Designing a nanobody against an ArsR family transcriptional regulator

The target is an ArsR family transcriptional regulator from Hyphomicrobiales: MPTVVCNSQSIENAAQEIATLLRAVANERRLLILCRLVELGEASVNSLADSIGLSQSALSQHLGKMRDEGLVTYRRESQTSWYRIADARIERLLATLHELYCKPTKRR

The starting nanobody, numbered sequentially along its chain, is: EVQLVESGGGLVQPGGSLTLSCAASGFTFRYYRMAWYRQAPGKKRELVAGISIFGTATYMDSVKGRFTISRDNAKNSVYLQMNSLRAEDTAVYYCARRDVDPYSPGGPSYSWGQGTLVTVSS

The predicted pose of the binder on its target:
């Protein structure tokens, strides 16, 4: 069960962390990348670029910044990097957003 | 404590069907990607199917069209419907929960069930 810590310093620190997280995902391209990584589990740059309609160079720039911010990480297998979500808070936020926006309604 | 309990394995003839079930407890099920892996004797454990927190399924090529993964978040359960079974599907099947880690160059971590044996033989 979640517990809210309510002393004044903890409230200020939580608000800063929450705002930082929200700013990091407040970008349509980042949200699409993250949602696609949720669906695939792991993805190479090539397969991810194909699935979301970005060039590989544009996607690599987004992934690089997202990795620097701790949103994604990767493993190497041979010469291929396989990206995945690195922050459990992001997956949980996306699960909640999916429940709010994707209740039994149309999805394309 | 995370628990994943598989059931539904057994002996089946080629062309037959089985449904595997995985009952999960000890965590908030809807927040986790779930998967089925299998391991045949002398082989590496391999991913068979995964299902995202959105309910999106992915499959290894050799089982596409024959196997269906699903989840029921209300029952904290994952299923694998296996149709048109072949001898090469013989393996111990494991339910897996993917853990999210902030940095791991070695790949994702998993929590595993104990496995259920599927034998496809005439």

All structures and effects of mutations described here come from computational predictions, not from measurements.

Can you work out what G107R, in the binder's CDR3 loop, does to recognition of the target? Predicted recognition looks essentially the same, so the starting design remains the current lead. The backbone of G107 hydrogen-bonds to target R84, whereas the arginine rests against target R75, bringing like charges together. Binder G106 takes over the bond to R84, and binder Y32 loses its bond to target R92. The gains and losses may roughly cancel.

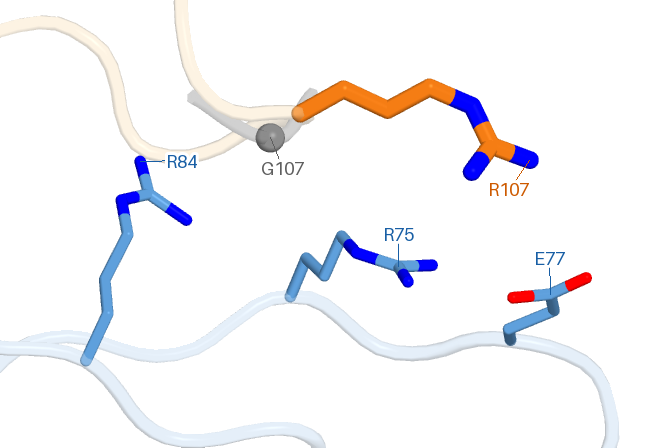
G107R near target R75, E77 and R84, with the old residue in gray, the new one in orange and target residues in blue. Throughout, dashed lines are the polar contacts of just the one model drawn; only those that persist from model to model count as bonds in the text.

Can you tell whether D101L, also in CDR3, affects binding? It seems to: predicted binding weakens sharply. D101 only grazes target R84 and A86, yet the leucine variant cannot be placed reliably on the target. Such light contacts do not explain the loss, though the aspartate might support the loop's shape or complement the positive charge of R84.

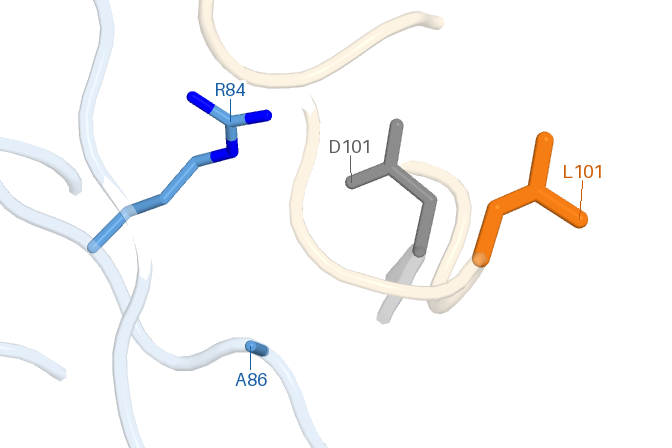
D101L laid onto the earlier design's pose, beside target R84 and A86.

Relative to the current lead, does R30S in CDR1 make a tighter or a looser binder? Much looser, by prediction. R30 forms a salt bridge with target E99, and with serine no convincing binding arrangement emerges. A short, neutral side chain cannot supply that charge pairing, which probably accounts for the loss.

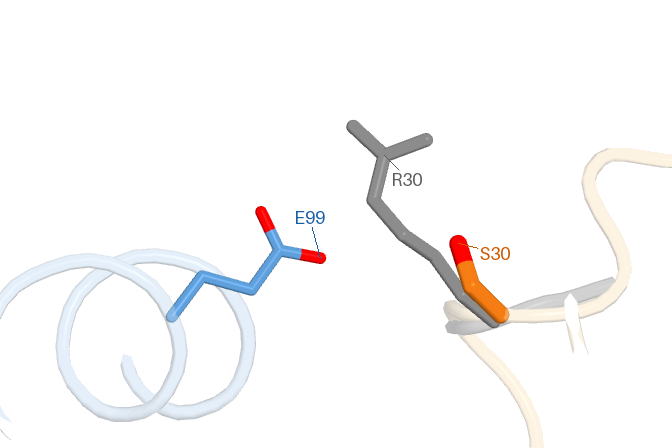
R30S superimposed on the earlier design's pose, with target E99.

Does Y31F in CDR1 undermine what the current lead does well? Yes, it is predicted to undermine binding badly. Y31 lies against target R92 and A95, while the phenylalanine design has no dependable fit. The ring is retained, so the missing hydroxyl appears to matter, although the contacts do not show why.

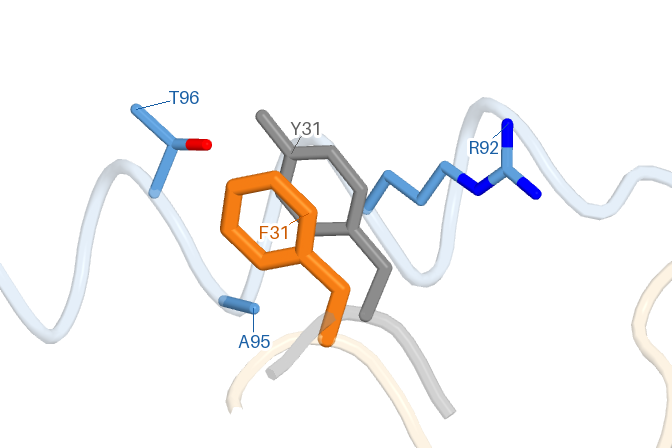
Y31F with target R92, A95 and T96.

Is Y32Q, next along CDR1, likely to make the binder stickier? No, it is expected to be far less sticky. Y32 hydrogen-bonds to target R92, and the glutamine variant's placement is uncertain. Glutamine can also form hydrogen bonds, but it may lack the reach and rigidity that the tyrosine ring provides.

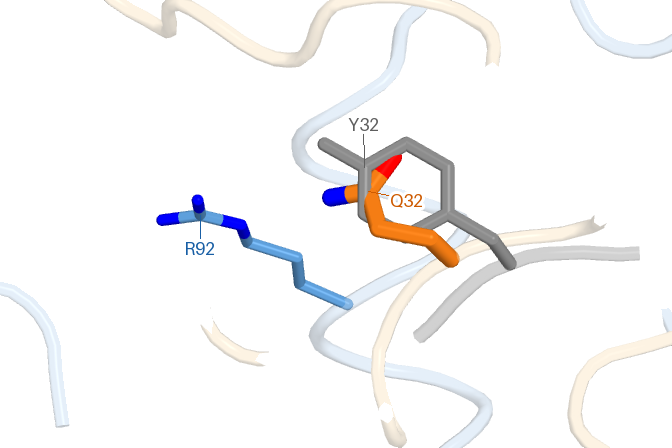
Y32Q beside target R92.

How would T58L in CDR2 change recognition of the target? Predicted recognition suffers greatly. T58 makes only glancing contact with target E39 and L40. Leucine might seem a natural partner for L40, but this design finds no clear position on the target. The original contacts are too faint to explain the result.

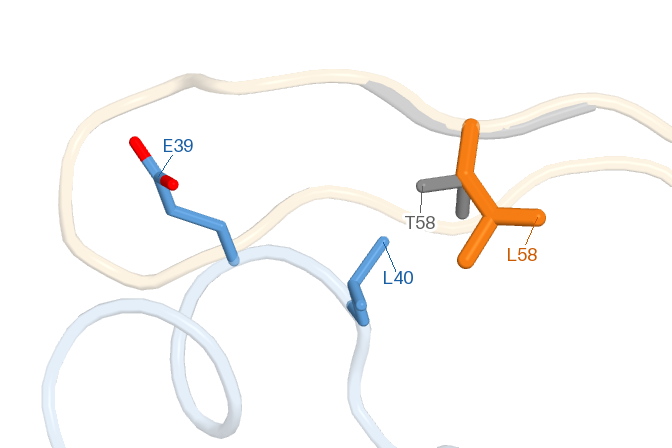
T58L overlaid on the earlier design's pose, near target E39 and L40.

Would you say that R30T in CDR1 affects binding? It appears to: computed binding is much weaker. Threonine cannot reproduce the arginine's salt bridge to target E99, and no trustworthy complex results. With serine and threonine faring alike, the likely requirement is arginine's positive charge, its length or both.

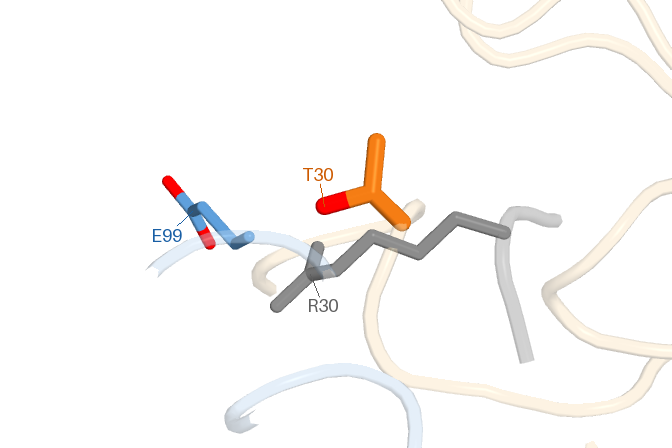
R30T beside target E99.

Is the design with T56I in CDR2 tighter or looser than the current lead? Far looser, according to the prediction. T56 sits against target E39, but with isoleucine the binding arrangement becomes doubtful. Both side chains branch near the backbone, so the trouble may lie in putting a larger, wholly nonpolar group beside a charged glutamate.

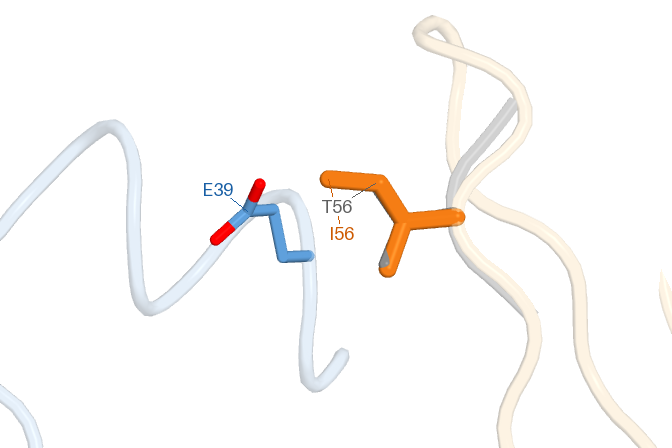
T56I laid onto the earlier design's pose, with target E39.

Does S104N in CDR3 undercut the current lead's hold on the target? Yes, the modelled hold is much poorer. S104 hydrogen-bonds through its backbone to target R84, and the asparagine design cannot be positioned with confidence. Asparagine has the same backbone atoms, so its larger side chain may crowd the site or reshape the loop.

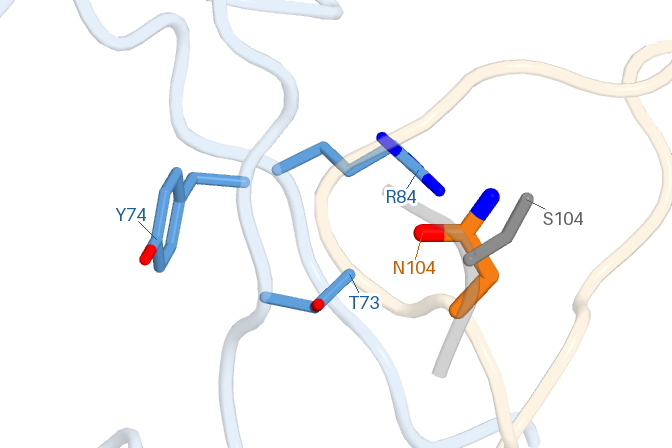
S104N superimposed on the earlier design's pose, near target T73, Y74 and R84.

Should we expect P102R in CDR3 to make the binder stickier? Yes, it is predicted to be stickier, and this design becomes the current lead. The proline only brushes target T73 and A86, whereas the arginine settles against A86, despite coming near the like charge of target R89. Closer packing, or a backbone freed from proline's constraint, may outweigh that repulsion.

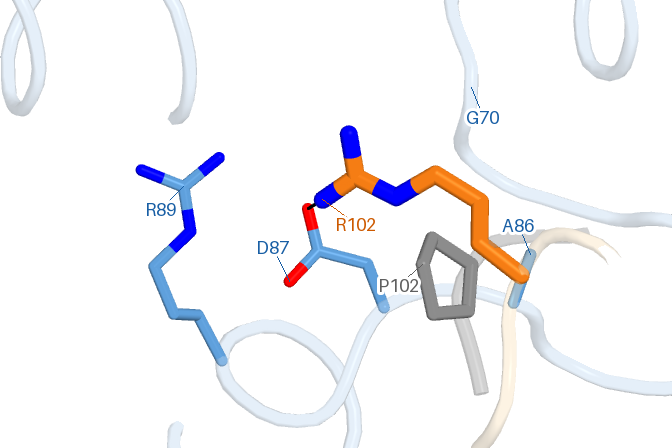
P102R with target G70, A86, D87 and R89.

What do you suppose S52L in CDR2 does to recognition, when added to P102R? Modelled recognition suffers severely. S52 is tucked against target V38 and E39, and the leucine design has no credible fit. A space that suits serine may simply be too small for leucine.

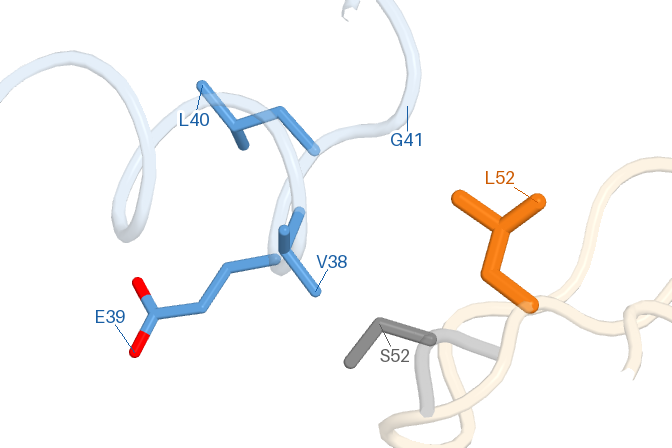
S52L near target V38, E39, L40 and G41.

Can you tell whether Y31R in CDR1 alters binding? It seems to: predicted binding falls steeply. In the current lead, Y31 leans on target R92, while the arginine variant's position is unresolved. Losing the tyrosine is probably costly in itself, and a positive charge beside R92 could add repulsion.

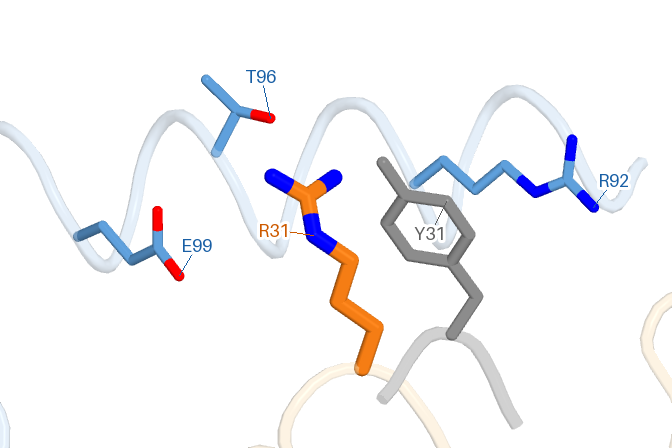
Y31R with target R92, T96 and E99.

Compared with the current lead, does I53T in CDR2 give a tighter or a looser binder? Tighter, by prediction, so the current lead now carries I53T/P102R. The isoleucine presses against target V38, E91 and A95, while threonine only skims V38 and A95. Reduced contact does not itself explain a gain. Perhaps a smaller, polar residue is easier to accommodate near charged E91, or lets its neighbors settle better.

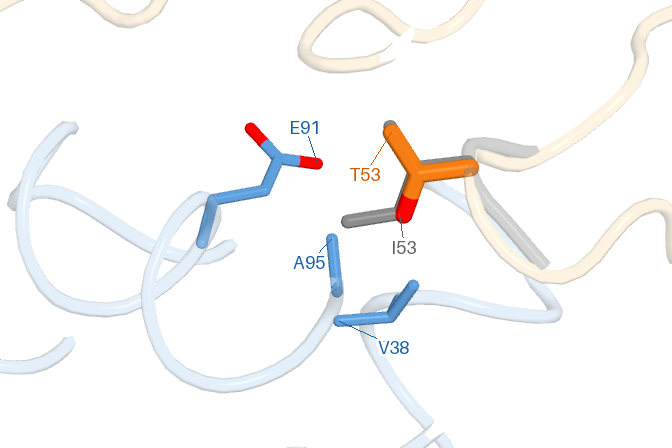
I53T with target V38, E91 and A95.

Does S52V in CDR2 undermine what the current lead has gained? Yes, it is expected to weaken binding greatly. The serine's fit against target V38 and E39 gives way to an uncertain complex. Valine is smaller than leucine, but both add bulk and remove a hydroxyl, suggesting that this position needs small size, polarity or both.

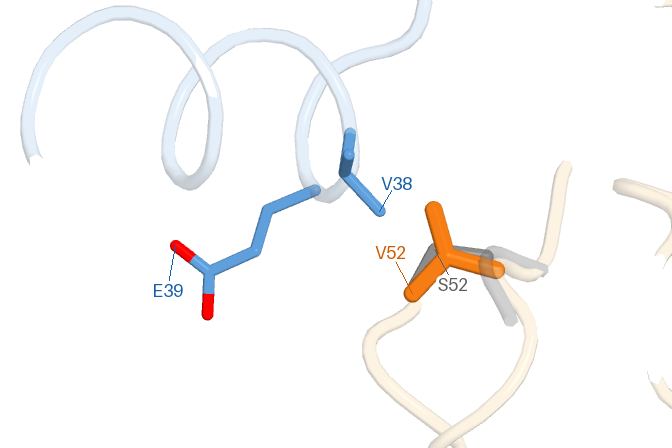
S52V overlaid on the earlier design's pose, beside target V38 and E39.

Is T58Y in CDR2 likely to make the binder stickier? No, it is predicted to be much less sticky. In the current lead, T58 rests on target L40, and with tyrosine no reliable arrangement appears. Tyrosine keeps a hydroxyl yet fares poorly, as leucine does, which points to size or shape as the constraint.

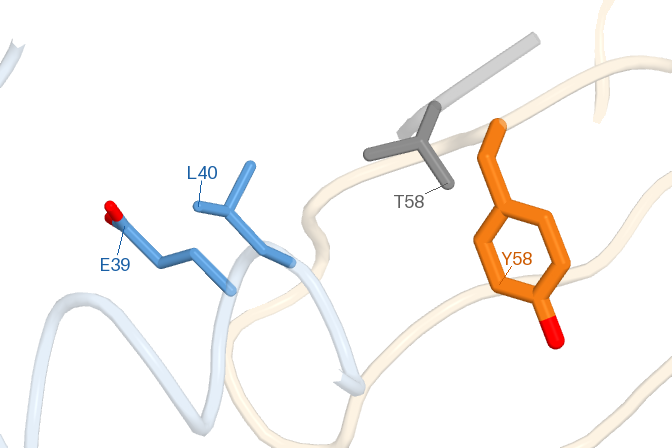
T58Y near target E39 and L40.

Can you work out how Y31Q in CDR1 affects recognition? Computed recognition suffers heavily. Like the tyrosine, glutamine lies against target R92, and it even adds a hydrogen bond to it, so the contacts do not account for the drop. Together with phenylalanine and arginine, this result suggests that tyrosine's ring and hydroxyl are needed in combination.

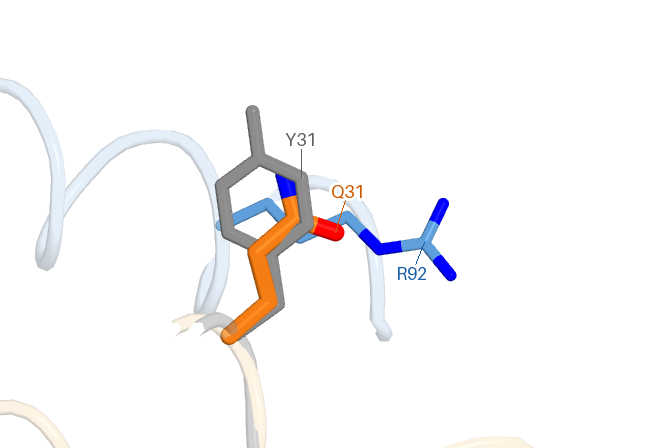
Y31Q beside target R92.

Would you say that V100W in CDR3 changes binding? It seems to: predicted binding weakens. V100 nestles against target A86, D87 and A88. Tryptophan keeps D87 and A88 and reaches target I85 and E91, but gives up A86, while binder P108 loses its contact with target R84. The large ring may be displacing the loop.

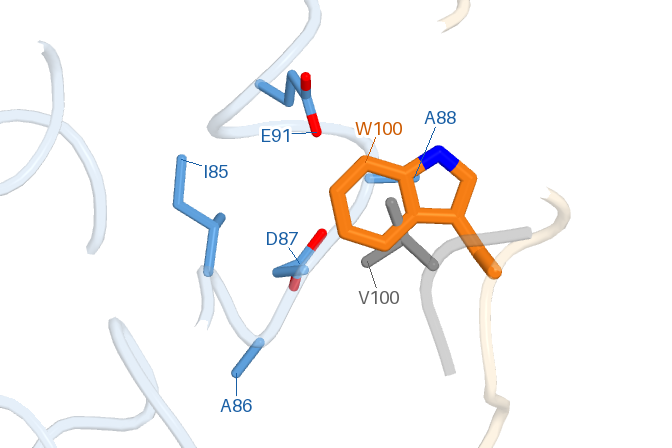
V100W with target I85, A86, D87, A88 and E91.

Relative to the current lead, is the V100I design tighter or looser? Looser, in the prediction. Isoleucine preserves valine's contacts with target A86, D87 and A88 and extends to target E91. Both larger replacements touch this glutamate, so they may crowd it or disturb its salt bridge with binder R98.

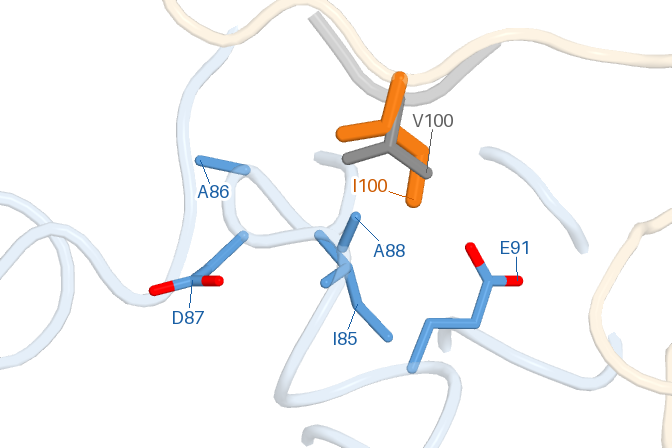
V100I with target I85, A86, D87, A88 and E91.

The best design overall carries I53T/P102R. It is predicted to bind far better than the starting nanobody, although confidence in its modelled interface is only moderate.

Its sequence is: EVQLVESGGGLVQPGGSLTLSCAASGFTFRYYRMAWYRQAPGKKRELVAGISTFGTATYMDSVKGRFTISRDNAKNSVYLQMNSLRAEDTAVYYCARRDVDRYSPGGPSYSWGQGTLVTVSS

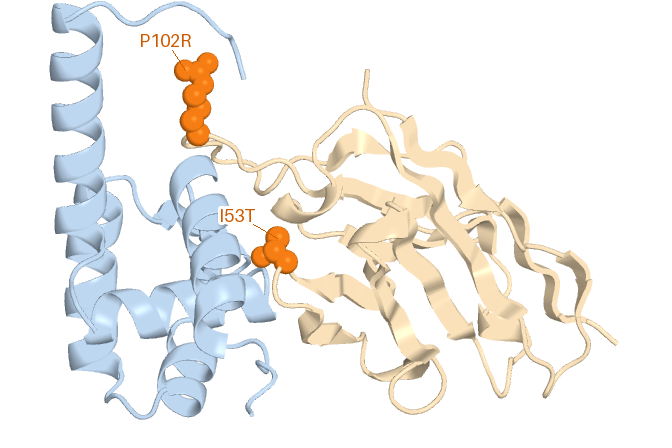
The whole final complex, with the target in pale blue, the binder in pale orange and the I53T/P102R side chains as orange spheres.

The predictions favor a binder that meets this target's charged surface with closely fitted, often polar side chains. In CDR1, that means arginine at 30 to pair with target E99, and tyrosines at 31 and 32 to engage target R92. Binder R33 hydrogen-bonds to the backbone of target V38 and E39, binder F54 lies against target C35, V38, E39, L94 and H98, and binder R98 links to target G41 and E91. These three are never mutated, so their importance is inferred from contacts alone.

In CDR2, the predictions favor small hydroxyl-bearing residues facing target V38 to L40: serine at 52 and threonine at 53, 56 and 58, with T56 hydrogen-bonding to target E39 in the best design. In CDR3, they favor valine at 100 against target A86 to A88, aspartate at 101, arginine over proline at 102, and serine at 104, whose backbone bonds to target R84. Position 107 tolerates arginine without benefit.

They argue against shortening and neutralizing binder R30, replacing either CDR1 tyrosine, exchanging D101 for leucine, or adding bulk at 52, 56, 58, 100 or 104. Against this target, more contact does not reliably mean better predicted binding, and even a residue that hardly meets the surface can be worth keeping.